A tyrosine in a surface loop stands out at this site on bacterial 6-carboxy-5,6,7,8-tetrahydropterin synthase: two helices of the starting 85-residue minibinder gather around it. Every structure and binding verdict here comes from computation, with nothing measured.

Target: MFRLSINDHIMIAHSLPDPFFGPAQHMHGATLAVEAHFETAELDSHGVVLDIGRAGEILSAALDPLRYANLDEHPDFAGKISTTEVIAAHIGSRLRAALADRPDISIAVTLDENPNARVTYTVPPAPTLHPADPGPRQV

Starting binder: QQKVEFYLDPNLSKEEKYEKLKKSPKIAPEDREDIIERAKKKNPEGLKRIEEVQKEYPDMGGGAFMMLAILALNGSEKEFELMLD

The predicted pose of the binder on its target:
């Protein structure tokens, strides 16, 4: 397996309104370091997993709606507690959609909780329409 | 990239809140500039509000600046005022 990893960050405000979260139940600001992982068993005709420029653009586009957002007011998080896991899953689903043309690429998203803990969301595989039939348009 | 988190208990006294604002972690200069640039375009009134707070709290740390700027940019006025109250 080959893995391409792209790093970025976002800055947000949010609260986790449950006593379980202690101080984080109150409104606070956070910088979230984000790492996207793109994996494939085979390299393309240029010998890469995915063009690094494209990977960076896809990650940045997935993050743009979250940059400097108050997640307590963000419609995509309505009715949810915006934990690091929930945020990672949101980003991962946007990356999966952006790479609909590359179902062969596995995706994971890692966010830092603190210096000693990180949360990774492994994005579920894209649905296979006809696994034996239409290969060439997807690569 | 420097991880920045800033928590403020709303039940703290005004003086205690101010001391935490001062002690908040630094943010990267490029992140500070990006926030200001986005505020100029997205919410010029929010930017003016942030500038007024900086005059009142000139030694406000970077994490506090980040959180207040995000709240102002989004029009989260109640939460913004609670941080300073």
């Amino acid at each position: 397996m080959f893995r391409l990893s792209i790093n970025d960050h976002i800055m947000i405000a949010h609260s986790l309104p449950d006593p379980f979260f202690g101080p984080a139940q109150h409104m606070h600001g956070a910088t979230l370091a984000v790492e996207a992982h793109f994996e494939t068993a085979e390299l393309d005709s240029h010998g890469v997993v995915l063009d690094i420029g494209r990977a960076g653009e896809i990650l940045s586009a997935a993050l743009d709606p979250l940059r400097y957002a108050n997640l307590d007011e963000h419609p995509d998080f309505a009715g949810k507690i915006s934990t690091t896991e929930v945020i990672a899953a949101h980003i991962g689903s946007r990356l999966r959609a952006a790479l609909a043309d590359r179902p062969d690429i596995s995706i994971a998203v890692t966010l830092d909780e603190n210096p000693n803990a990180r949360v990774t969301y492994t994005v579920p595989p894209a649905p296979t329409l006809h696994p034996a039939d239409p290969g060439p348009r997807q690569v | 990239q420097q991880k920045v988190e800033f928590y403020l208990d709303p039940n703290l006294s005004k003086e205690e809140k101010y001391e935490k604002l001062k002690k908040s972690p630094k943010i990267a200069p490029e992140d500070r500039e990006d926030i200001i640039e986005r505020a100029k375009k997205k919410n010029p009134e929010g930017l003016k509000r942030i500038e007024e707070v900086q005059k009142e709290y000139p030694d406000m740390g970077g994490g506090a600046f980040m959180m207040l700027a995000i709240l102002a940019l989004n029009g989260s006025e109640k939460e913004f005022e609670l941080m300073l109250d």

That tyrosine is the target's Y68, met by binder D34, I35 and R38 from helix 2 and I70 and N74 from helix 4. The binder's strand pairs with the backbone of target G29 and T31. Each design below applies its swaps to the parent, meaning the best binder so far.

## Design 1: position 76

The S to N variant at position 76 is a keeper, predicted to bind better, and becomes the parent. Both side chains hydrogen bond from this binder loop to target N70 and E73, so the longer amide may simply fit those partners more comfortably. Elsewhere, binder V4 and L8 gain backbone bonds to target A30 and M27.

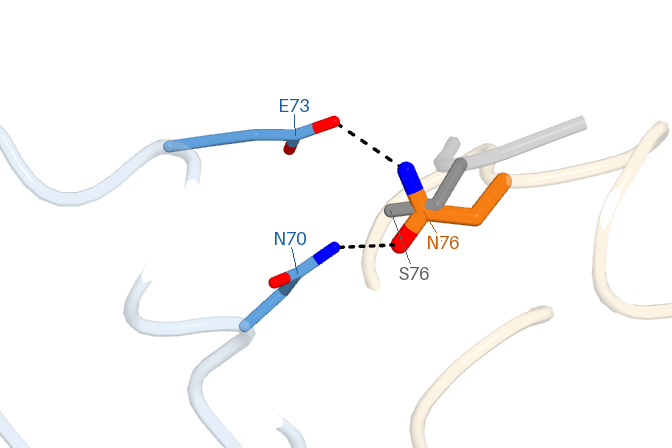
S to N at position 76, with the old side chain gray, the new one orange, and target N70 and E73 blue. The close-ups each come from a single predicted structure, whose polar contacts are dashed; only those that persist from model to model count as bonds in the text.

## Design 2: positions 7, 34, 35, 70

With Y to Q at position 7, D to F at 34, I to F at 35 and I to L at 70, predicted association deteriorates sharply. In the parent, Y7 lies against target P23, A24 and H28, while the other three meet target Y68. Crowding around that tyrosine is plausible, but the variant cannot be placed reliably enough to tell.

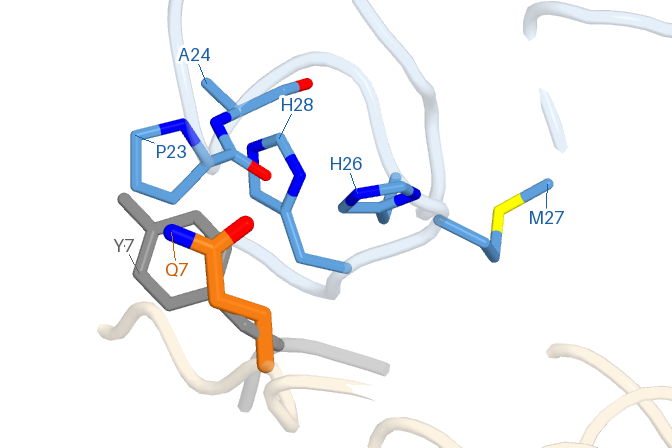
Y to Q at position 7, with target P23, A24 and H26 to H28.

## Design 3: positions 8, 31, 67, 73

Swapping L to P at position 8, D to P at 31, M to L at 67 and L to H at 73 gives a far worse predicted binder than the parent. Position 8 loses its backbone bond to target M27, and position 31 lets go of target H9 and M11. Proline lacks a backbone NH and disrupts helices, making both prolines suspects.

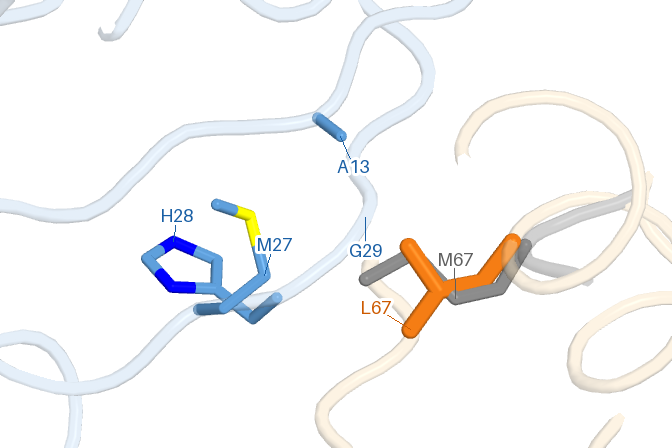
M to L at position 67, with target A13, M27, H28 and G29.

## Design 4: positions 3, 82

The variant with K to Y at position 3 and L to A at 82 is expected to bind better, and both swaps carry forward. Binder K3 rested on target A30, whereas Y3 only grazes target T31. Position 82 has no lasting contact either way, so the contacts leave this gain unexplained.

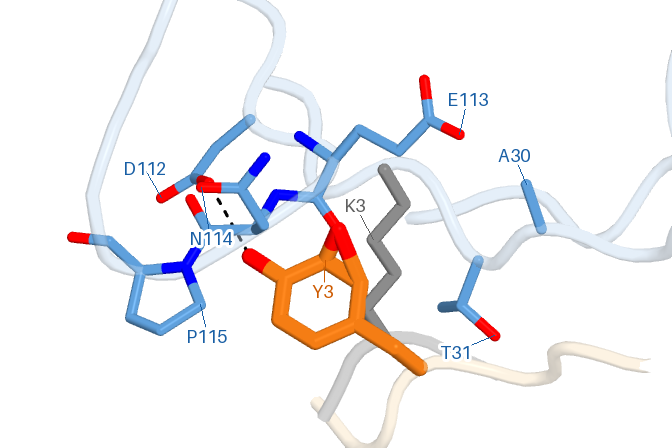
K to Y at position 3, with target A30, T31 and D112 to P115.

## Design 5: positions 3, 6, 74, 79

With Y to I at position 3, F to S at 6, N to S at 74 and E to L at 79, modelled association weakens greatly. Binder I3 and S6 find contacts around target H26 to G29, but position 74 loses its hydrogen bond to the target's Y68 backbone. Serine may be too short, though that swap is not isolated.

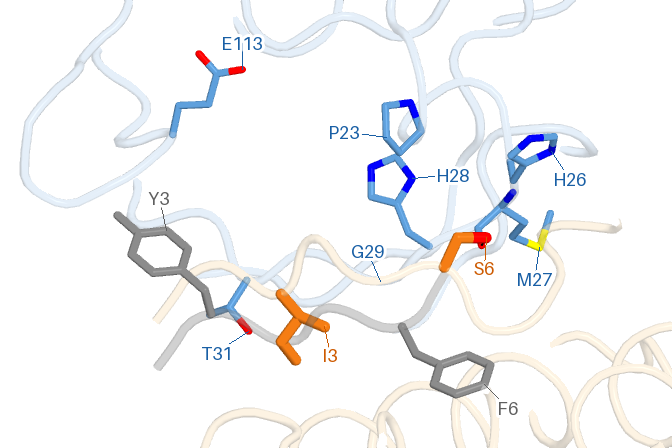
Y to I at position 3 and F to S at 6, with target H26 to G29.

## Design 6: positions 8, 76

Swapping L to V at position 8 and N to L at 76 makes a much poorer predicted binder. The shorter V8 only brushes target M27, and leucine's side chain cannot hydrogen bond to target N70 and E73. A new salt bridge from binder R38 to target D64 apparently cannot compensate.

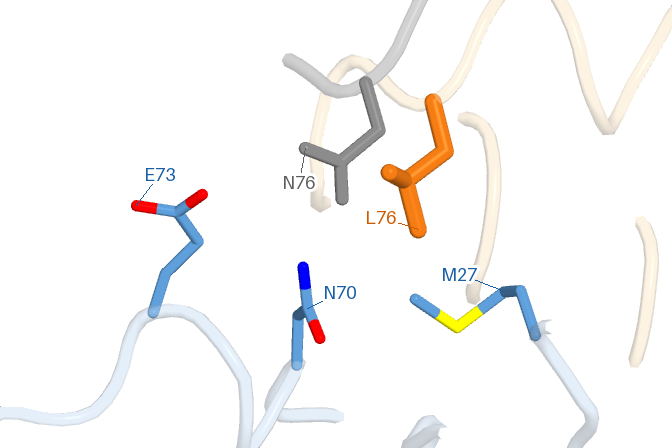
N to L at position 76, with target M27, N70 and E73.

## Design 7: positions 3, 5, 31, 76

The variant with Y to F at position 3, E to R at 5, D to M at 31 and N to M at 76 is a drop, with far weaker computed binding. Binder F3 settles against target D112 to P115, and R5 forms a salt bridge with target E113. However, the methionines give up hydrogen bonds to target H9, N70 and E73, which probably matter more.

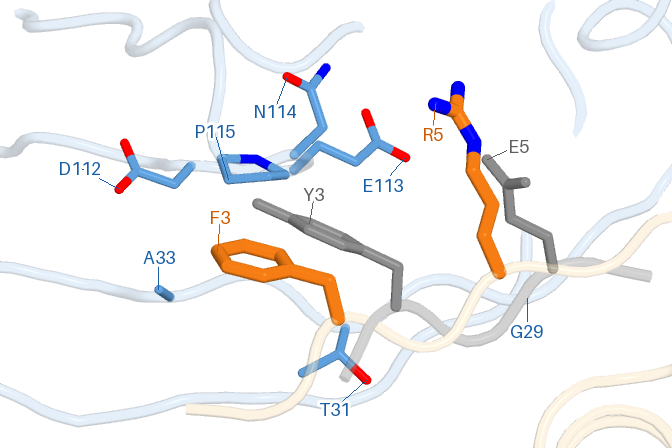
Y to F at position 3 and E to R at 5, with target A33 and D112 to P115.

## Design 8: positions 5, 8, 31, 79

With E to R at position 5, L to R at 8, D to Q at 31 and E to D at 79, predicted association falls steeply. Binder Q31 keeps the bond to target H9, but positions 8 and 79 loosen from target M27, and binder D9 and P10 leave target H26. Releasing that loop may be the cost.

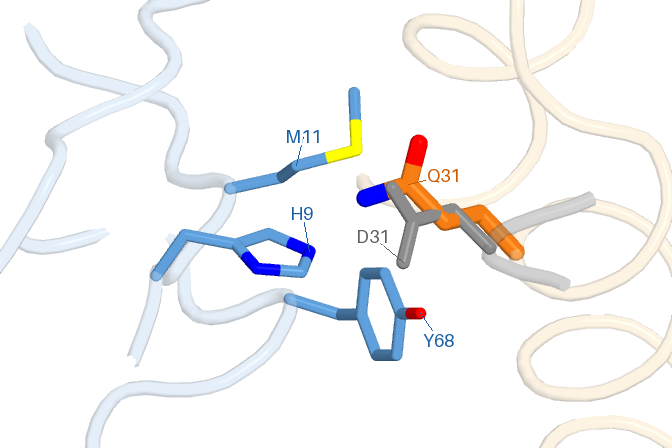
D to Q at position 31, with target H9, M11 and Y68.

## Design 9: positions 31, 76

Swapping D to E at position 31 and N to L at 76 yields a far worse binder in the model. The longer E31 retains target H9 and M11 and adds a hydrogen bond to target Y68. Binder L76 again forfeits the bonds to target N70 and E73, making it the likelier culprit.

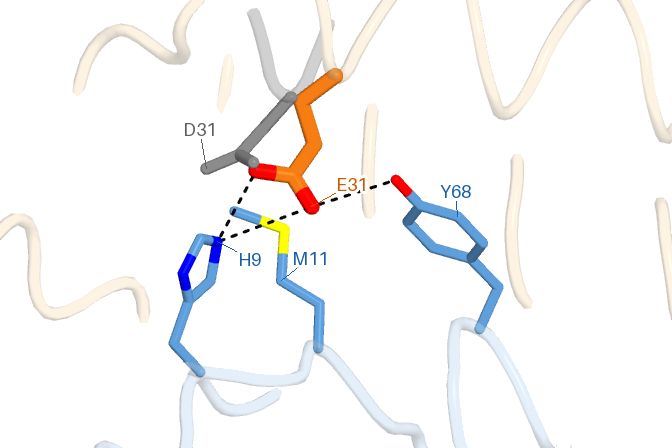
D to E at position 31, with target H9, M11 and Y68.

## Design 10: position 67

The M to L variant at position 67 brings no predicted gain or loss, so the parent stays. This helix 4 residue keeps target H28 and trades target A13 and M27 for G29. Either hydrophobic side chain seems adequate here.

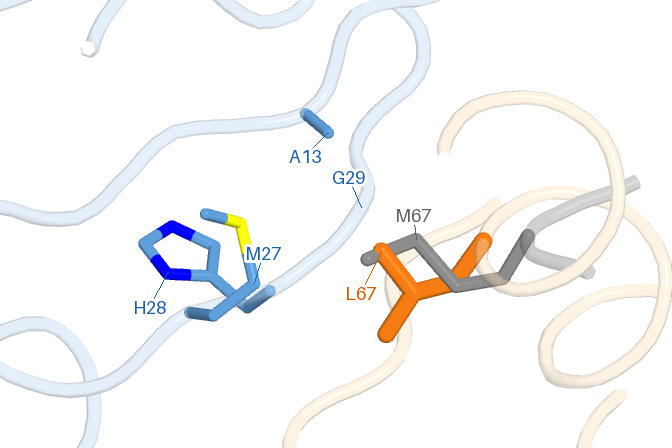
M to L at position 67, with target A13, M27, H28 and G29.

## Design 11: position 70

With I to F at position 70, computed association deteriorates badly. The ring keeps isoleucine's contacts with target M11, I12 and Y68 and adds A13 and A69. Yet binder M66 loses target Y68, M67 loses target A13, and N76 loses its bond to target N70. The bulk seems to displace neighbors, so touching more residues need not mean fitting better.

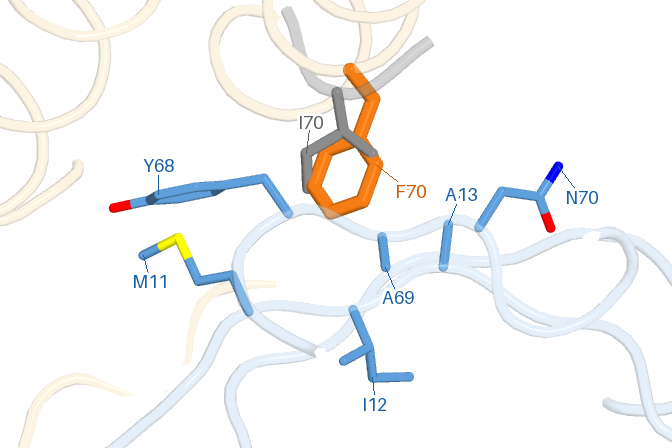
I to F at position 70, with target M11 to A13 and Y68 to N70.

## Design 12: positions 1, 70

Pairing Q to N at position 1 with I to F at 70 gives a predicted binder far below the parent. Binder N1 gains a hydrogen bond to target D112, but F70 loses target M11, and binder M66 again leaves target Y68. The ring remains the probable problem.

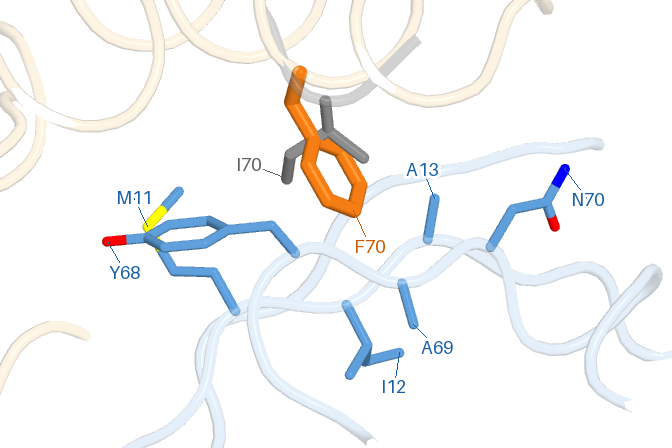
I to F at position 70, with target M11 to A13 and Y68 to N70.

## Design 13: positions 8, 71

The variant with L to F at position 8 and L to A at 71 is a drop, expected to bind worse. Binder F8 holds target M27 and adds a backbone bond, but positions 71 and 79 withdraw from that methionine. Binder E79 also sits near target E73, where the negative charges may repel.

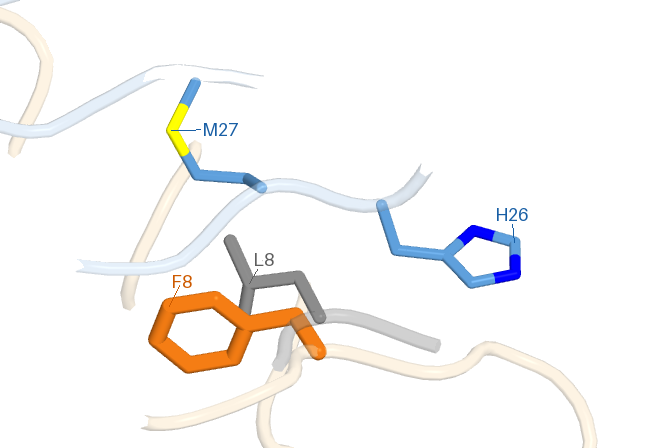
L to F at position 8, with target H26 and M27.

## Design 14: positions 3, 7, 33, 74

With Y to F at position 3, Y to P at 7, E to K at 33 and N to S at 74, modelled association declines. Binder F3 moves onto target M11, G29 and A30, while binder I70 loses M11. Serine at 74 again misses the target's Y68 backbone, and either disturbance could contribute.

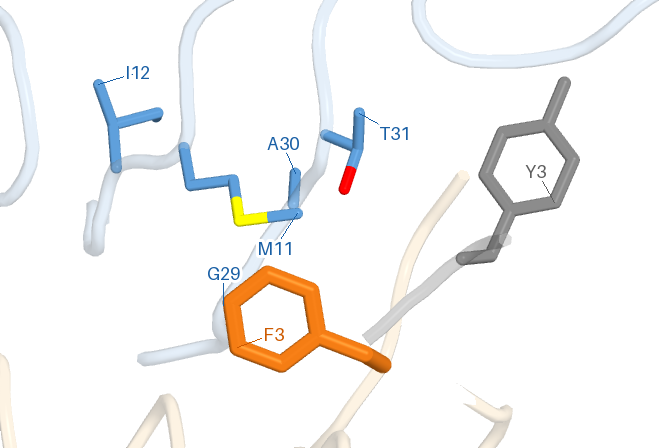
Y to F at position 3, with the old binder overlaid on the new pose beside target M11, G29 and A30.

## Design 15: positions 5, 21, 26, 67

Swapping E to T at position 5, L to M at 21, K to P at 26 and M to L at 67 gives a better predicted binder, and all four enter the parent. Binder T5 only skims the target, M21 and P26 make no lasting contact, and L67 lies against target H28 and G29. Binder V4 and F6 regain backbone bonds to target T31 and G29. Threonine may favor the strand and proline may stiffen its loop, but only the swap at 67 has been tested alone, and it was neutral.

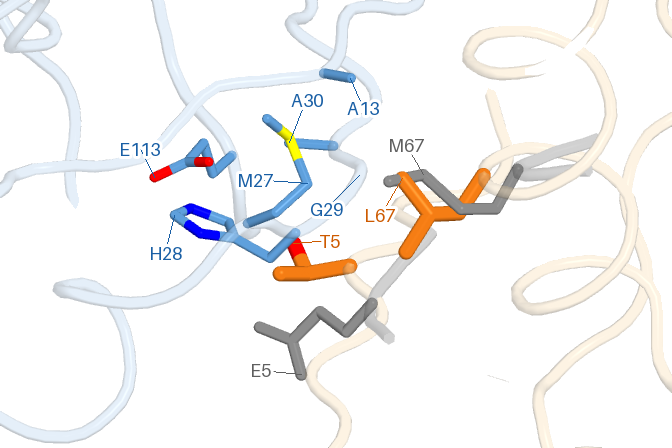
M to L at position 67 and E to T at 5, with target A13, M27 to A30 and E113.

## Design 16: positions 35, 66

The variant with I to T at position 35 and M to G at 66 comes out about even in predicted binding and is not kept. Binder T35 still meets target Y68, while glycine gives up most packing against target M11, G29 and A30. New hydrogen bonds from binder L8 to target M27 and binder D31 to target Y68 may offset that.

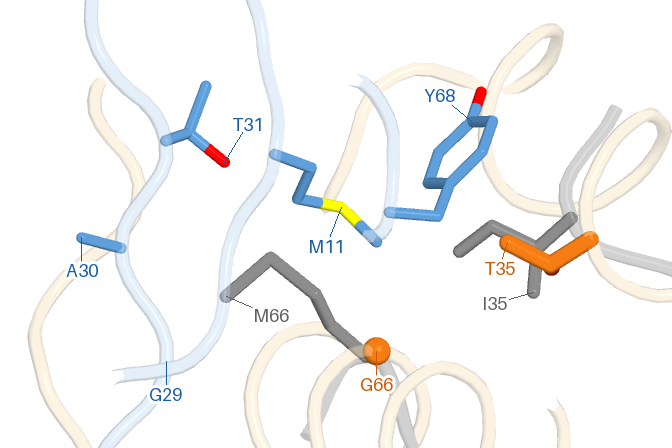
M to G at position 66 and I to T at 35, with target M11, G29, A30 and Y68.

## Design 17: positions 2, 79

With Q to P at position 2 and E to P at 79, predicted association worsens. Neither position had much contact, but binder N76 loses its bonds to target N70 and E73. Proline in helix 5 may distort the neighboring loop that carries N76.

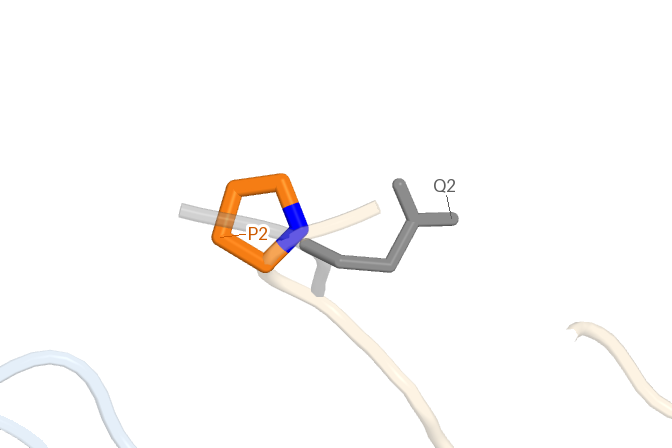
Q to P at position 2, with no target residue near enough to draw.

## Design 18: position 18

The Y to R variant at position 18 is predicted to bind about as well as the parent, which stays. Neither side chain engages the target from helix 1, which probably explains the tolerance.

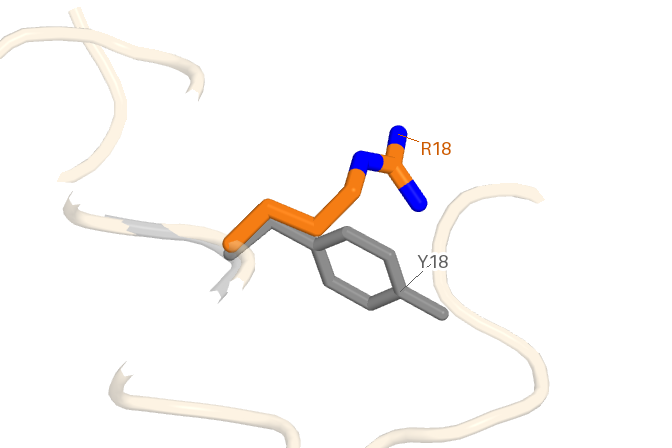
Y to R at position 18, with no target residue within drawing range.

## Design 19: positions 69, 85

The variant with A to S at position 69 and D to N at 85 shows no computed gain or loss, leaving the parent unchanged. Consistent with that, neither binder position holds a target contact before or after.

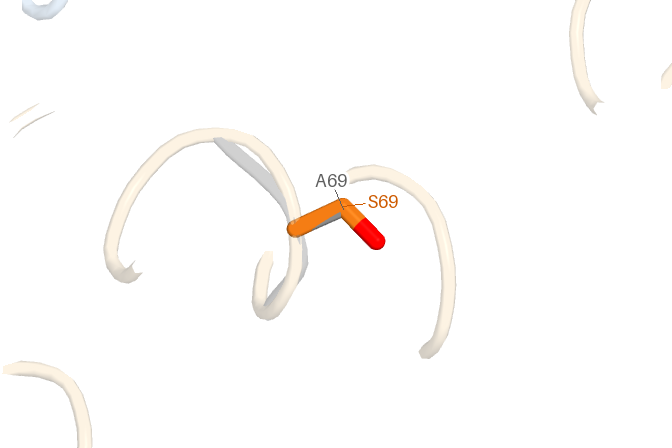
A to S at position 69, with no target residue close enough to show.

## What this target wants

Design 15 is the overall best, predicted to bind far better than the start. It carries K to Y at position 3, E to T at 5, L to M at 21, K to P at 26, M to L at 67, S to N at 76 and L to A at 82.

Final binder: QQYVTFYLDPNLSKEEKYEKMKKSPPIAPEDREDIIERAKKKNPEGLKRIEEVQKEYPDMGGGAFMLLAILALNGNEKEFEAMLD

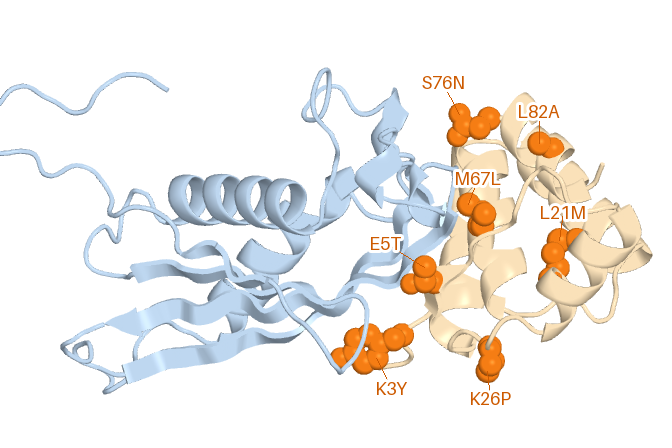
The final complex, with the target pale blue, the binder pale orange and side chains changed from the start as orange spheres.

The predictions favor a closely fitted hydrophobic center with polar contacts around it. At binder position 70, prefer isoleucine to phenylalanine against target M11, I12, A13 and Y68. Position 67 accepts leucine or methionine. At 76, favor asparagine, bonding to target N70 and E73; every design with leucine or methionine there fares far worse, though always alongside other swaps.

With less direct evidence, they also favor keeping binder N74 for the target's Y68 backbone, D34 for that same tyrosine and D31 for target H9. In the final model, binder V4 and F6 pair with the target's strand, flanked by aromatic Y3 on target D112 to P115 and Y7 on target P23, A24 and H28.

Be wary of prolines near these contacts and of loosening the hold on target H26 and M27. Above all, avoid adding hydrophobic contact at the expense of the existing hydrogen bonds around target N70 and E73.